The target is a two-component transcriptional regulator of the LuxR family from Betaproteobacteria.

Target sequence: MEATVLIADDHPLFREAMRLVVSSALGEGSEIVECESLDAALDAVRRNPAIELAMIDINMPGMDGLAGLARLRQQAPTLPVIVVSADERHSTVEAAMSVGASGFIPKSFSRDSMTEAVNAVLGGDIYLPPSLADRDTGVPGSSPEQLQDLASRLALLTKQERCVLDYIVGGKSNKVVAIELNIAESTVKAHVSAILRKLKVSSRTQAVIKVGALLRM

Starting nanobody, numbered sequentially along the chain: QVQLQESGGGLVQAGGSLRLTCALSERSFIIITMGWFRQPPGKEREFVASLRTRSGRTHYTDSVKGRFTISRDNAENTLYLQMNSLKTEDTAVYYCAAGPLPGSTRPEYWWYWGQGTQVTVSS

Predicted structure:
């Protein structure tokens, strides 16, 4: 199984630790792209559409806190992003999730816990630190009116967009969706981008969370 | 790909009962609502009943309240419409439908449709 993971952190020892996490989660055949700044990460994502996951430190050069994450989300809204941070405060986790992060890993986590988080996100789940386990998703703005607007926008999806959305809400990667639909992965990414625009959400993570919230109504 | 298949239609005398079944070909995470519509002879398709897939909350058109019951199998992908105390005006082609929009009675907002099953209520 081939997977390409971006690791962006300006600390060489932590990048090495994350390489071990990725190898544990995906096996030695996985490809790892390493970056030390936001600009390098943005360039890597543009140059390498095979990147399936990004693990991003919010404290590296160019990030400007969560503003840099927002820039990455804008450029690659279909790419799952795990924020890795020494700042474990509830407010920081909530902010990262509102920008569209697919997971949040404290740098204090063990290798086994980080591996679990990587596997969960690659499987389509949202990963939150256990300290937030019994809360709402932490995504603000899920009022009944906003959920009804989302439902109305869902009704406007094309037939193919419905199929793609159903797979990604079901936890399938772009690569798996491409195989299941017998289409190119780049076509899946284009469908996901179109879905996000129509639903007025900024990321596949937000789409998954909000559809789940709609189902619970 | 989601497909819907109705069964259980037929001829019944007024006051009788029928149970319609709708099988979904596969599970879907984005089907928020399932329901039934009907098309009486010479008339447009009209809403009958709906069910929210997770909460089980139901909604019925006024003319069928108390007589029809929409329900869903726990194991699955099967929607039912129990029709009791049938009247001649219930004669129609009945369609199973599924879609994302809770509370909608407008056919254009429903994504998936079955082929329909005929229900004929004789006097």
């Amino acid at each position: 199984m081939e997977a390409t993971v971006l690791i962006a952190d300006d600390h060489p020892l932590f990048r090495e630790a994350m390489r071990l996490v990725v190898s544990s989660a995906l096996g030695e055949g996985s490809e790892i792209v390493e970056c030390e700044s936001l600009d390098a990460a943005l360039d890597a994502v543009r140059r390498n559409p095979a990147i399936e996951l990004a693990m991003i430190d919010i404290n590296m050069p160019g990030m400007d806190g969560l503003a840099g994450l927002a820039r990455l989300r804008q450029q690659a809204p279909t790419l799952p992003v795990i924020v890795v941070s020494a700042d474990e405060r509830h407010s920081t986790v909530e902010a990262a999730m509102s920008v569209g992060a697919s997971g949040f890993i404290p740098k204090s986590f063990s290798r086994d816990s980080m591996t679990e988080a990587v596997n969960a996100v690659l499987g389509g789940d949202i990963y939150l630190p256990p300290s937030l386990a019994d809360r709402d998703t932490g995504v603000p703005g899920s009022s009944p009116e906003q959920l009804q607007d989302l439902a109305s926008r869902l009704a406007l999806l094309t037939k193919q967009e419905r199929c793609v959305l159903d797979y990604i809400v079901g936890g399938k990667s772009n690569k798996v969706v491409a195989i299941e639909l017998n289409i190119a992965e780049s076509t899946v990414k284009a469908h996901v981008s179109a879905i996000l625009r129509k639903l007025k959400v900024s990321s596949r993570t937000q789409a998954v969370i909000k559809v789940g919230a709609l189902l619970r109504m | 790909q989601v497909q819907l298949q109705e069964s259980g239609g037929g001829l019944v005398q007024a006051g009788g009962s029928l149970r319609l079944t709708c099988a979904l070909s596969e599970r879907s995470f984005i089907i928020i609502t399932m329901g039934w519509f009907r098309q009486p002879p010479g008339k447009e398709r009209e809403f009958v009943a709906s069910l929210r897939t997770r909460s089980g909350r139901t909604h019925y058109t006024d003319s069928v309240k108390g007589r029809f019951t929409i329900s869903r199998d726990n194991a699955e992908n099967t929607l039912y419409l129990q029709m009791n105390s049938l009247k001649t005006e219930d004669t129609a082609v009945y369609y199973c439908a599924a879609g994302p929009l809770p509370g909608s009675t407008r056919p254009e907002y429903w994504w998936y449709w079955g082929q329909g099953t005929q229900v004929t209520v004789s006097s």

All structures and effects on binding are computational predictions, not measurements.

The first variant, p.Ser28Arg in the binder's CDR1 loop, comes out behind the starting design in the prediction. Ser28 forms a hydrogen bond to target Asp166, whereas the arginine variant cannot be placed reliably. Despite its complementary charge, arginine may be too long for this site. The starting sequence remains the working design.

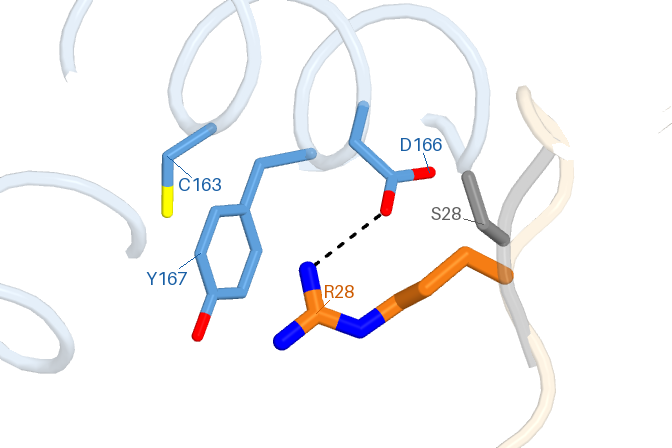
The p.Ser28Arg site, with the old side chain in gray, the new one in orange and target Cys163, Asp166 and Tyr167 in blue. In every panel, a dashed line is a polar contact in that particular model; the description keeps to bonds found in a majority of the models.

Pairing p.Phe29Asn in CDR1 with p.Leu101Val in CDR3 is predicted to boost binding greatly. Phe29 rests against target Val169 and Gly170 and hydrogen-bonds to Asp166 through its backbone. Asn29 gives up Gly170 but adds hydrogen bonds to the aspartate's side chain and backbone. Val101 keeps leucine's contact with target Ala151, and binder Pro102 gains target Leu214. The added bonds are a plausible cause, though neither mutation is tested alone. Both enter the working design.

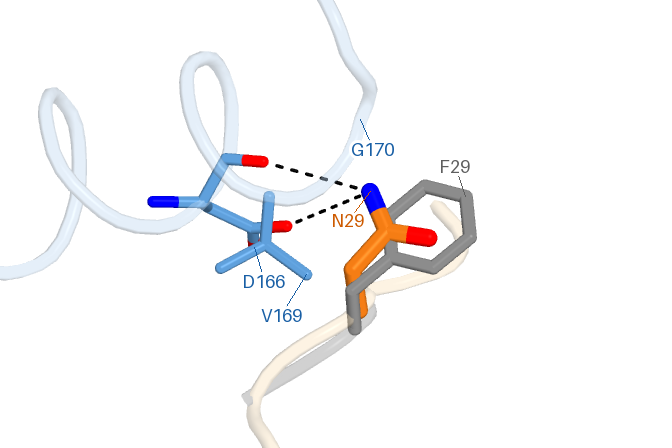
The p.Phe29Asn mutation beside target Asp166, Val169 and Gly170.

With p.Ser28Asn and p.Ile30Glu, the modelled interaction gets much weaker. Ile30 normally lies against target Arg162, Leu165, Asp166 and Val169, and the variant has no dependable bound structure. A carboxylate may be unwelcome among hydrophobic residues and an aspartate, although replacing Ser28 could also contribute.

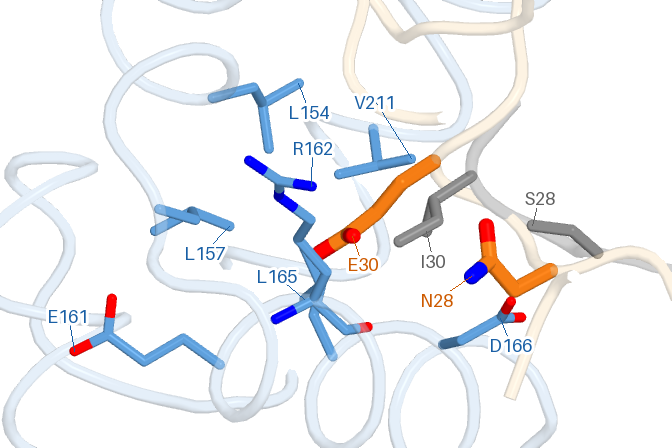
The p.Ile30Glu and p.Ser28Asn mutations overlaid on the earlier design's pose, near target Arg162, Leu165 and Asp166.

The variant carrying p.Ser28His and p.Tyr112Glu comes out behind in the prediction. In CDR3, Glu112 turns a marginal contact with target Arg162 into a salt bridge. However, His28 only grazes target Asp166, and binder Asn29 loses a hydrogen bond to that residue while the Ile30 backbone gains one. The disturbance around Asp166 appears to outweigh the new charge pair.

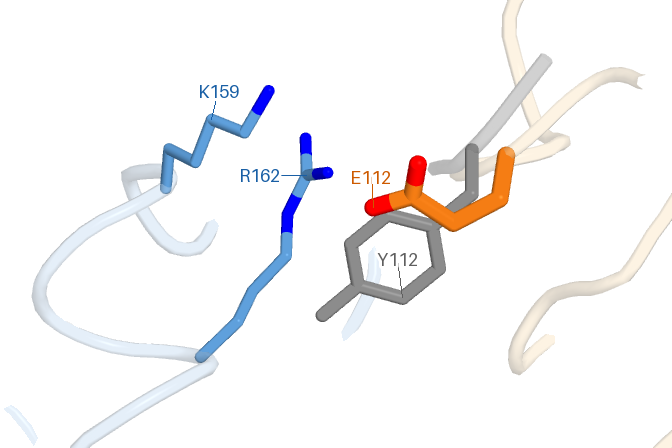
The p.Tyr112Glu mutation with target Lys159 and Arg162.

Combining p.Ser28Asn, p.Arg54His, p.Val101Leu and p.Tyr109Phe is predicted to diminish binding sharply. The replaced residues supply a hydrogen bond to target Asp166, packing against Leu215 and Ala151, and a faint contact with Ala155, respectively. The variant's placement is uncertain, so contacts cannot show which mutation is responsible.

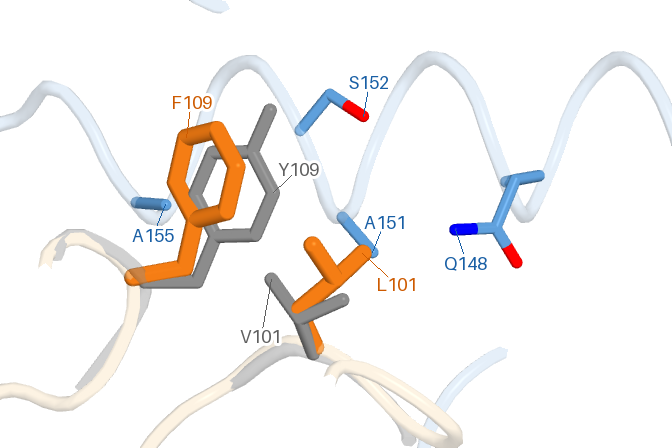
The p.Val101Leu and p.Tyr109Phe mutations near target Ala151, Ser152 and Ala155.

A variant with p.Ser28Asn, p.Ile30Asp, p.Ile32Trp and p.Thr53Trp falls far behind in the prediction. In the working design, Ile32 sits against target Leu214 and Leu215, and Thr53 of CDR2 skims Leu215. No reliable complex emerges after mutation. The tryptophans may crowd these leucines, and Asp30 would bring negative charge close to target Asp166.

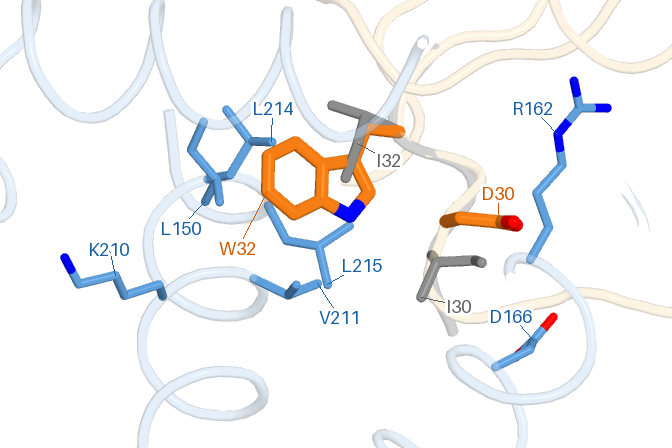
The p.Ile32Trp and p.Ile30Asp mutations superimposed on the earlier design's pose, with target Arg162, Asp166, Leu214 and Leu215.

Together, p.Ile30Thr, p.Ser55Lys, p.Val101Thr and p.Tyr112Ile make the modelled interaction far weaker. The new contacts cannot be assigned with confidence. Ser55 and Tyr112 ordinarily just brush target Met217 and Arg162, whereas Ile30 and Val101 pack against helical parts of the target. Threonine's hydroxyl may suit those two nonpolar contacts poorly.

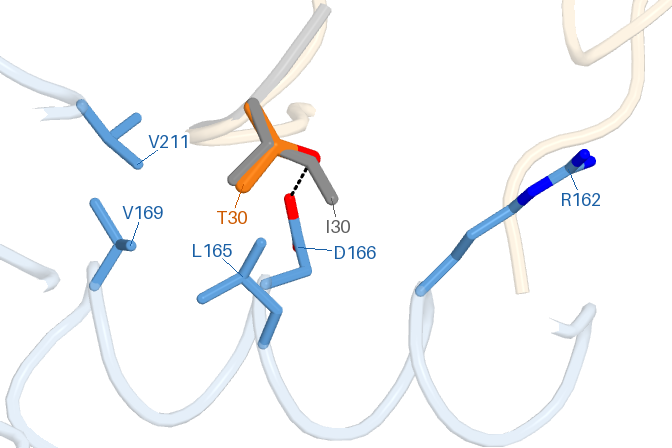
The p.Ile30Thr mutation among target Arg162, Leu165, Asp166, Val169 and Val211.

Introducing p.Ile31Val, p.Ile32Ala, p.Pro100Arg and p.Tyr109Phe is expected to diminish binding severely. Ile31 and Tyr109 are peripheral, but Ile32 covers target Leu214 and Leu215, and Pro100 meets target Leu154 and Ala155. Alanine would remove packing surface, and arginine would replace a rigid ring with a long charged chain. Both explanations are tentative, as the bound arrangement is unresolved.

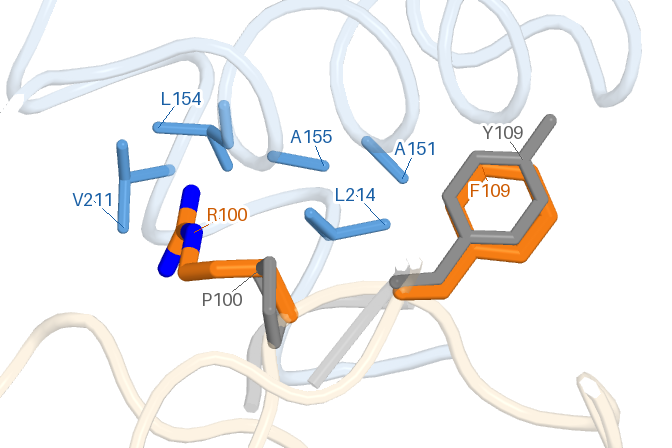
The p.Pro100Arg and p.Tyr109Phe mutations mapped onto the earlier design's pose, near target Ala151, Leu154 and Ala155.

The set p.Ser28His, p.Asn29Ile, p.Arg52Phe and p.Pro100Phe comes out far behind in the prediction, with no trustworthy placement. Isoleucine cannot reproduce the side-chain hydrogen bonds from Asn29 to target Asp166, nor can phenylalanine reproduce the one from Arg52 to the backbone of target Met217. Losing these polar groups may account for part of the drop.

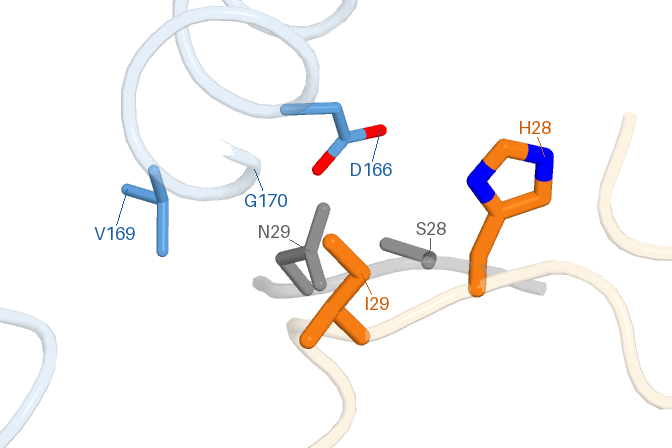
The p.Asn29Ile and p.Ser28His mutations beside target Asp166, Val169 and Gly170.

When p.Asn29Leu, p.Ile32Pro, p.Val101Asn and p.Tyr109Phe are combined, the modelled interaction weakens greatly and its geometry becomes uncertain. Leucine lacks the amide that engages target Asp166, proline could distort CDR1 near target Leu214 and Leu215, and asparagine brings polarity to the contact with target Ala151. Any of these might contribute.

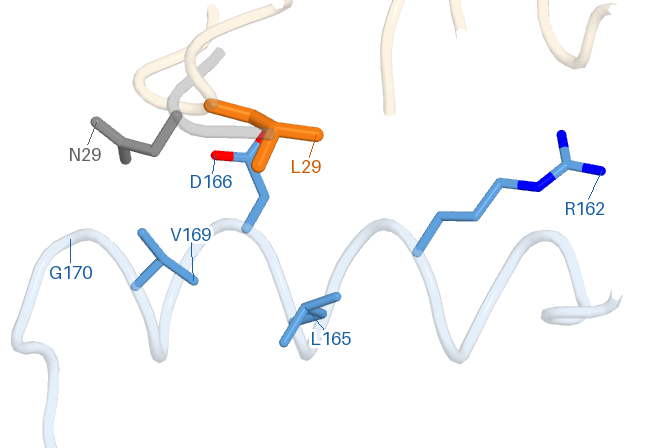
The p.Asn29Leu mutation overlaid on the earlier design's pose, with target Asp166, Val169 and Gly170.

On its own, p.Val101Trp is predicted to diminish binding by a wide margin. Valine fits against target Ala151, while the tryptophan variant finds no convincing position on the target. The indole ring is probably too bulky for the space beside this helix.

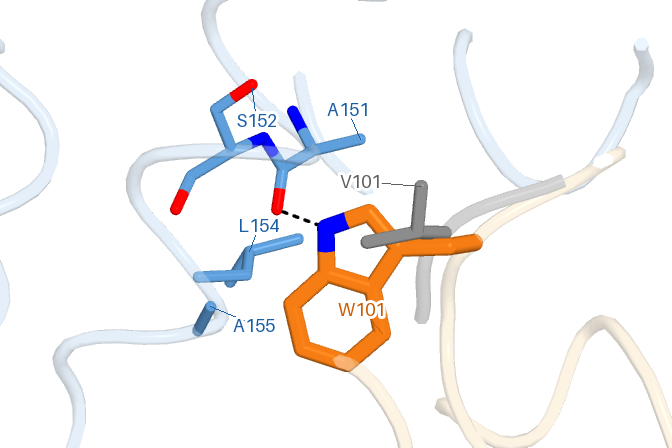
The p.Val101Trp mutation facing target Ala151, Ser152, Leu154 and Ala155.

The CDR3 mutation p.Tyr109Leu comes out ahead in the prediction and joins the working design. Both the aromatic tyrosine and the smaller, aliphatic leucine make only glancing contact with target Ala155, so the contacts do not explain the gain.

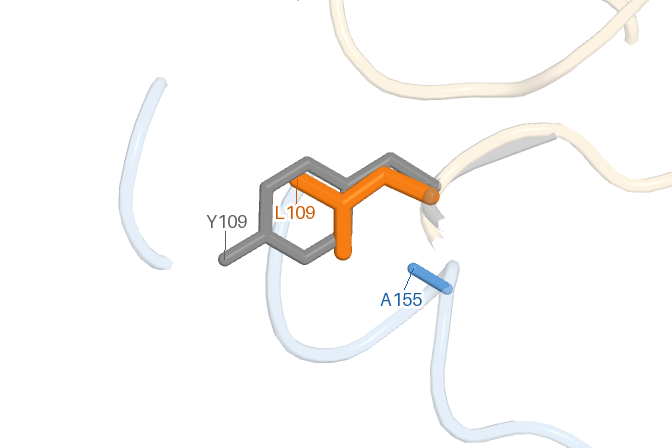
The p.Tyr109Leu mutation next to target Ala155.

With p.Ile30Val, p.Ile32Val, p.Met34Leu and p.Trp110Tyr, the modelled interaction gets stronger. Val30 keeps target Asp166 and Val169 and trades Arg162 and Leu165 for Leu215, while Val32 keeps Leu215 but loses Leu214. Binder positions 34 and 110 have no persistent target contact before or after. Elsewhere, Asn29 gains target Gly170 and Pro102 gains target Leu215 and Met217, as Arg54 loosens from target Leu215 and Arg216 and Pro100 leaves target Ala155. The shorter valines may let the loops settle differently, but no single mutation can be credited. All four are carried forward.

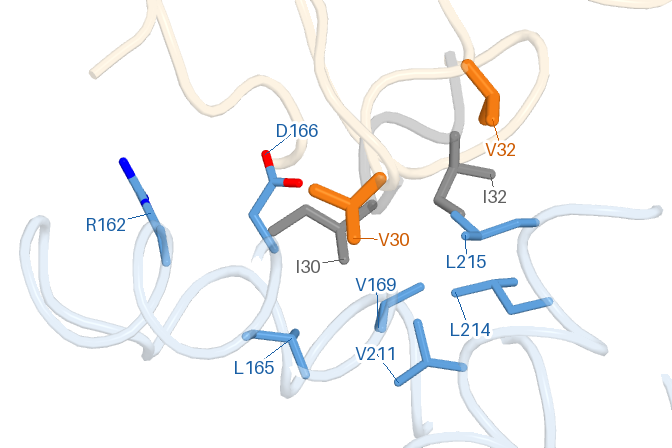
The p.Ile30Val and p.Ile32Val mutations with target Asp166, Val169, Leu214 and Leu215.

The reversion p.Val30Ile comes out about level with the working design in the prediction. Isoleucine retains target Asp166 and Leu215 and reaches Leu165 and Val211 in place of Val169. Either branched hydrophobic residue seems adequate here, and Val30 stays.

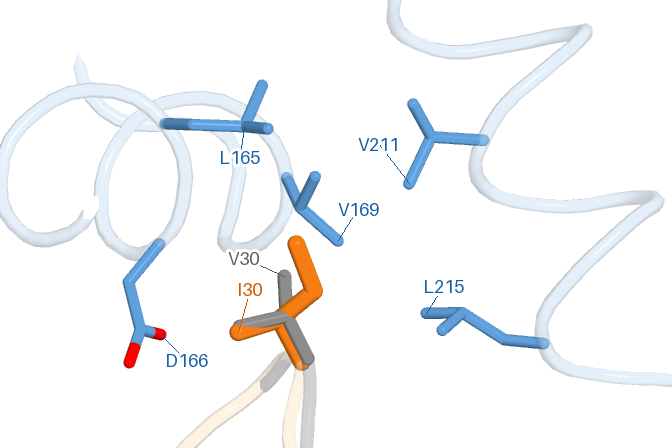
The p.Val30Ile mutation among target Leu165, Asp166, Val169, Val211 and Leu215.

The pair p.Val32Leu and p.Arg54Thr is predicted to diminish binding greatly. Leu32 adds target Leu214 to its contact with Leu215, Thr54 packs against Leu215 where arginine only grazes it, and binder Val30 gains target Leu165. Meanwhile, Asn29 loses target Gly170 and Pro102 loses target Leu215. Extra local packing may come at the expense of fit elsewhere, though the contacts hardly explain so large a drop.

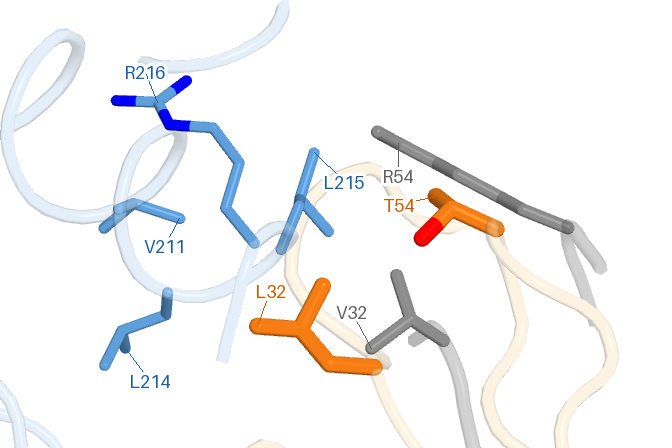
The p.Val32Leu and p.Arg54Thr mutations near target Val211, Leu214, Leu215 and Arg216.

With p.Val101Ile alone, the modelled interaction gets weaker. Isoleucine keeps the contact with target Ala151 and also reaches Leu214. Taken with the tryptophan result, and with leucine trailing valine in the combined variants, this suggests that the site disfavors anything larger than valine.

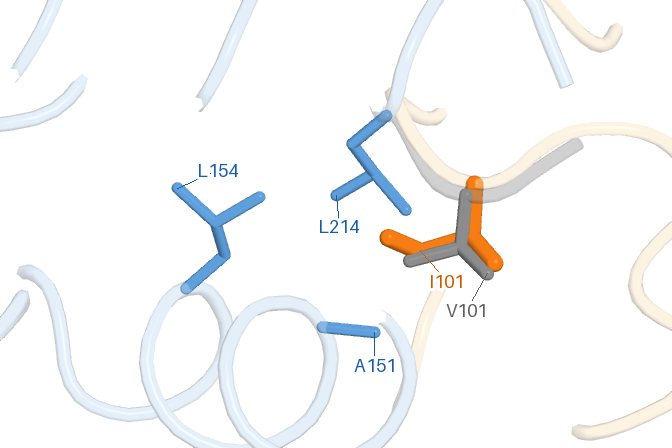
The p.Val101Ile mutation with target Ala151, Leu154 and Leu214.

The variant with p.Asn29Ser and p.Val30Ile comes out behind in the prediction. Ser29 keeps the backbone bond to target Asp166 and the contact with Val169, but loses the side-chain bonds and Gly170. Ile30 packs as it does in the single reversion. Binder Tyr112 gains a hydrogen bond to Asp166, while Trp111 loses those to target Leu154 and Arg162. Because p.Val30Ile alone is about neutral, removing the Asn29 amide is the likelier cause.

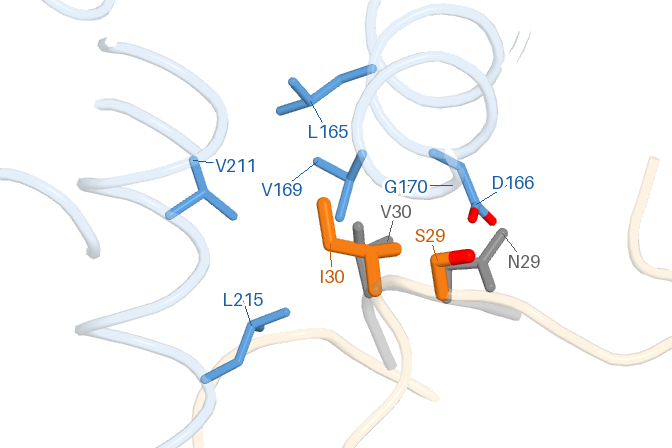
The p.Val30Ile and p.Asn29Ser mutations near target Leu165, Asp166, Val169 and Gly170.

The best design overall carries p.Phe29Asn, p.Ile30Val, p.Ile32Val, p.Met34Leu, p.Leu101Val, p.Tyr109Leu and p.Trp110Tyr. It comes out far ahead of the starting nanobody in the prediction, with a confidently modelled interface.

Final sequence: QVQLQESGGGLVQAGGSLRLTCALSERSNVIVTLGWFRQPPGKEREFVASLRTRSGRTHYTDSVKGRFTISRDNAENTLYLQMNSLKTEDTAVYYCAAGPVPGSTRPELYWYWGQGTQVTVSS

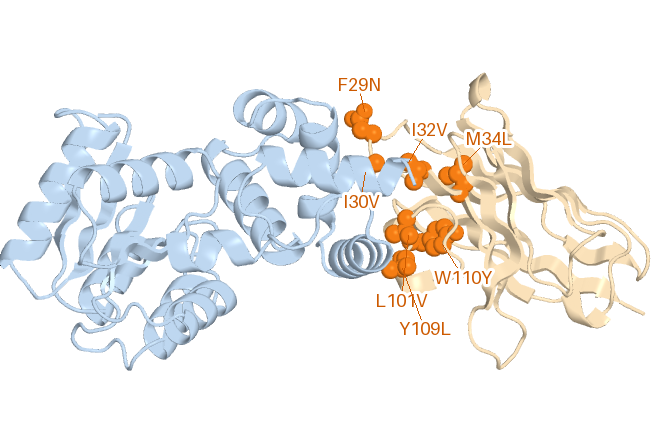
The final complex, with the target in pale blue, the binder in pale orange and side chains that differ from the start as orange spheres.

Against this target, the predictions favor short polar side chains around Asp166, flanked by compact hydrophobic packing. Binder Ser28 and Asn29 supply the hydrogen bonds to that aspartate. Valine or isoleucine suits binder position 30, and the best design uses valine at 32 against target Leu215 and at 101 against target Ala151. It also retains Pro100 on target Leu154, Pro102 on target Leu214, Leu215 and Met217, Arg52 bonded to the Met217 backbone, and Trp111 across target Leu154, Leu157 and Arg162, although none of these four is tested individually. At binder position 109, leucine is favored over tyrosine.

The predictions disfavor enlarging binder residue 28 or 101 and removing the amide at 29. Combined variants also argue, less directly, against acidic or polar residues at 30 and against leucine, tryptophan, alanine or proline at 32. An added salt bridge or packing contact does not ensure better predicted binding, particularly when the hydrogen bonds to target Asp166 are disturbed.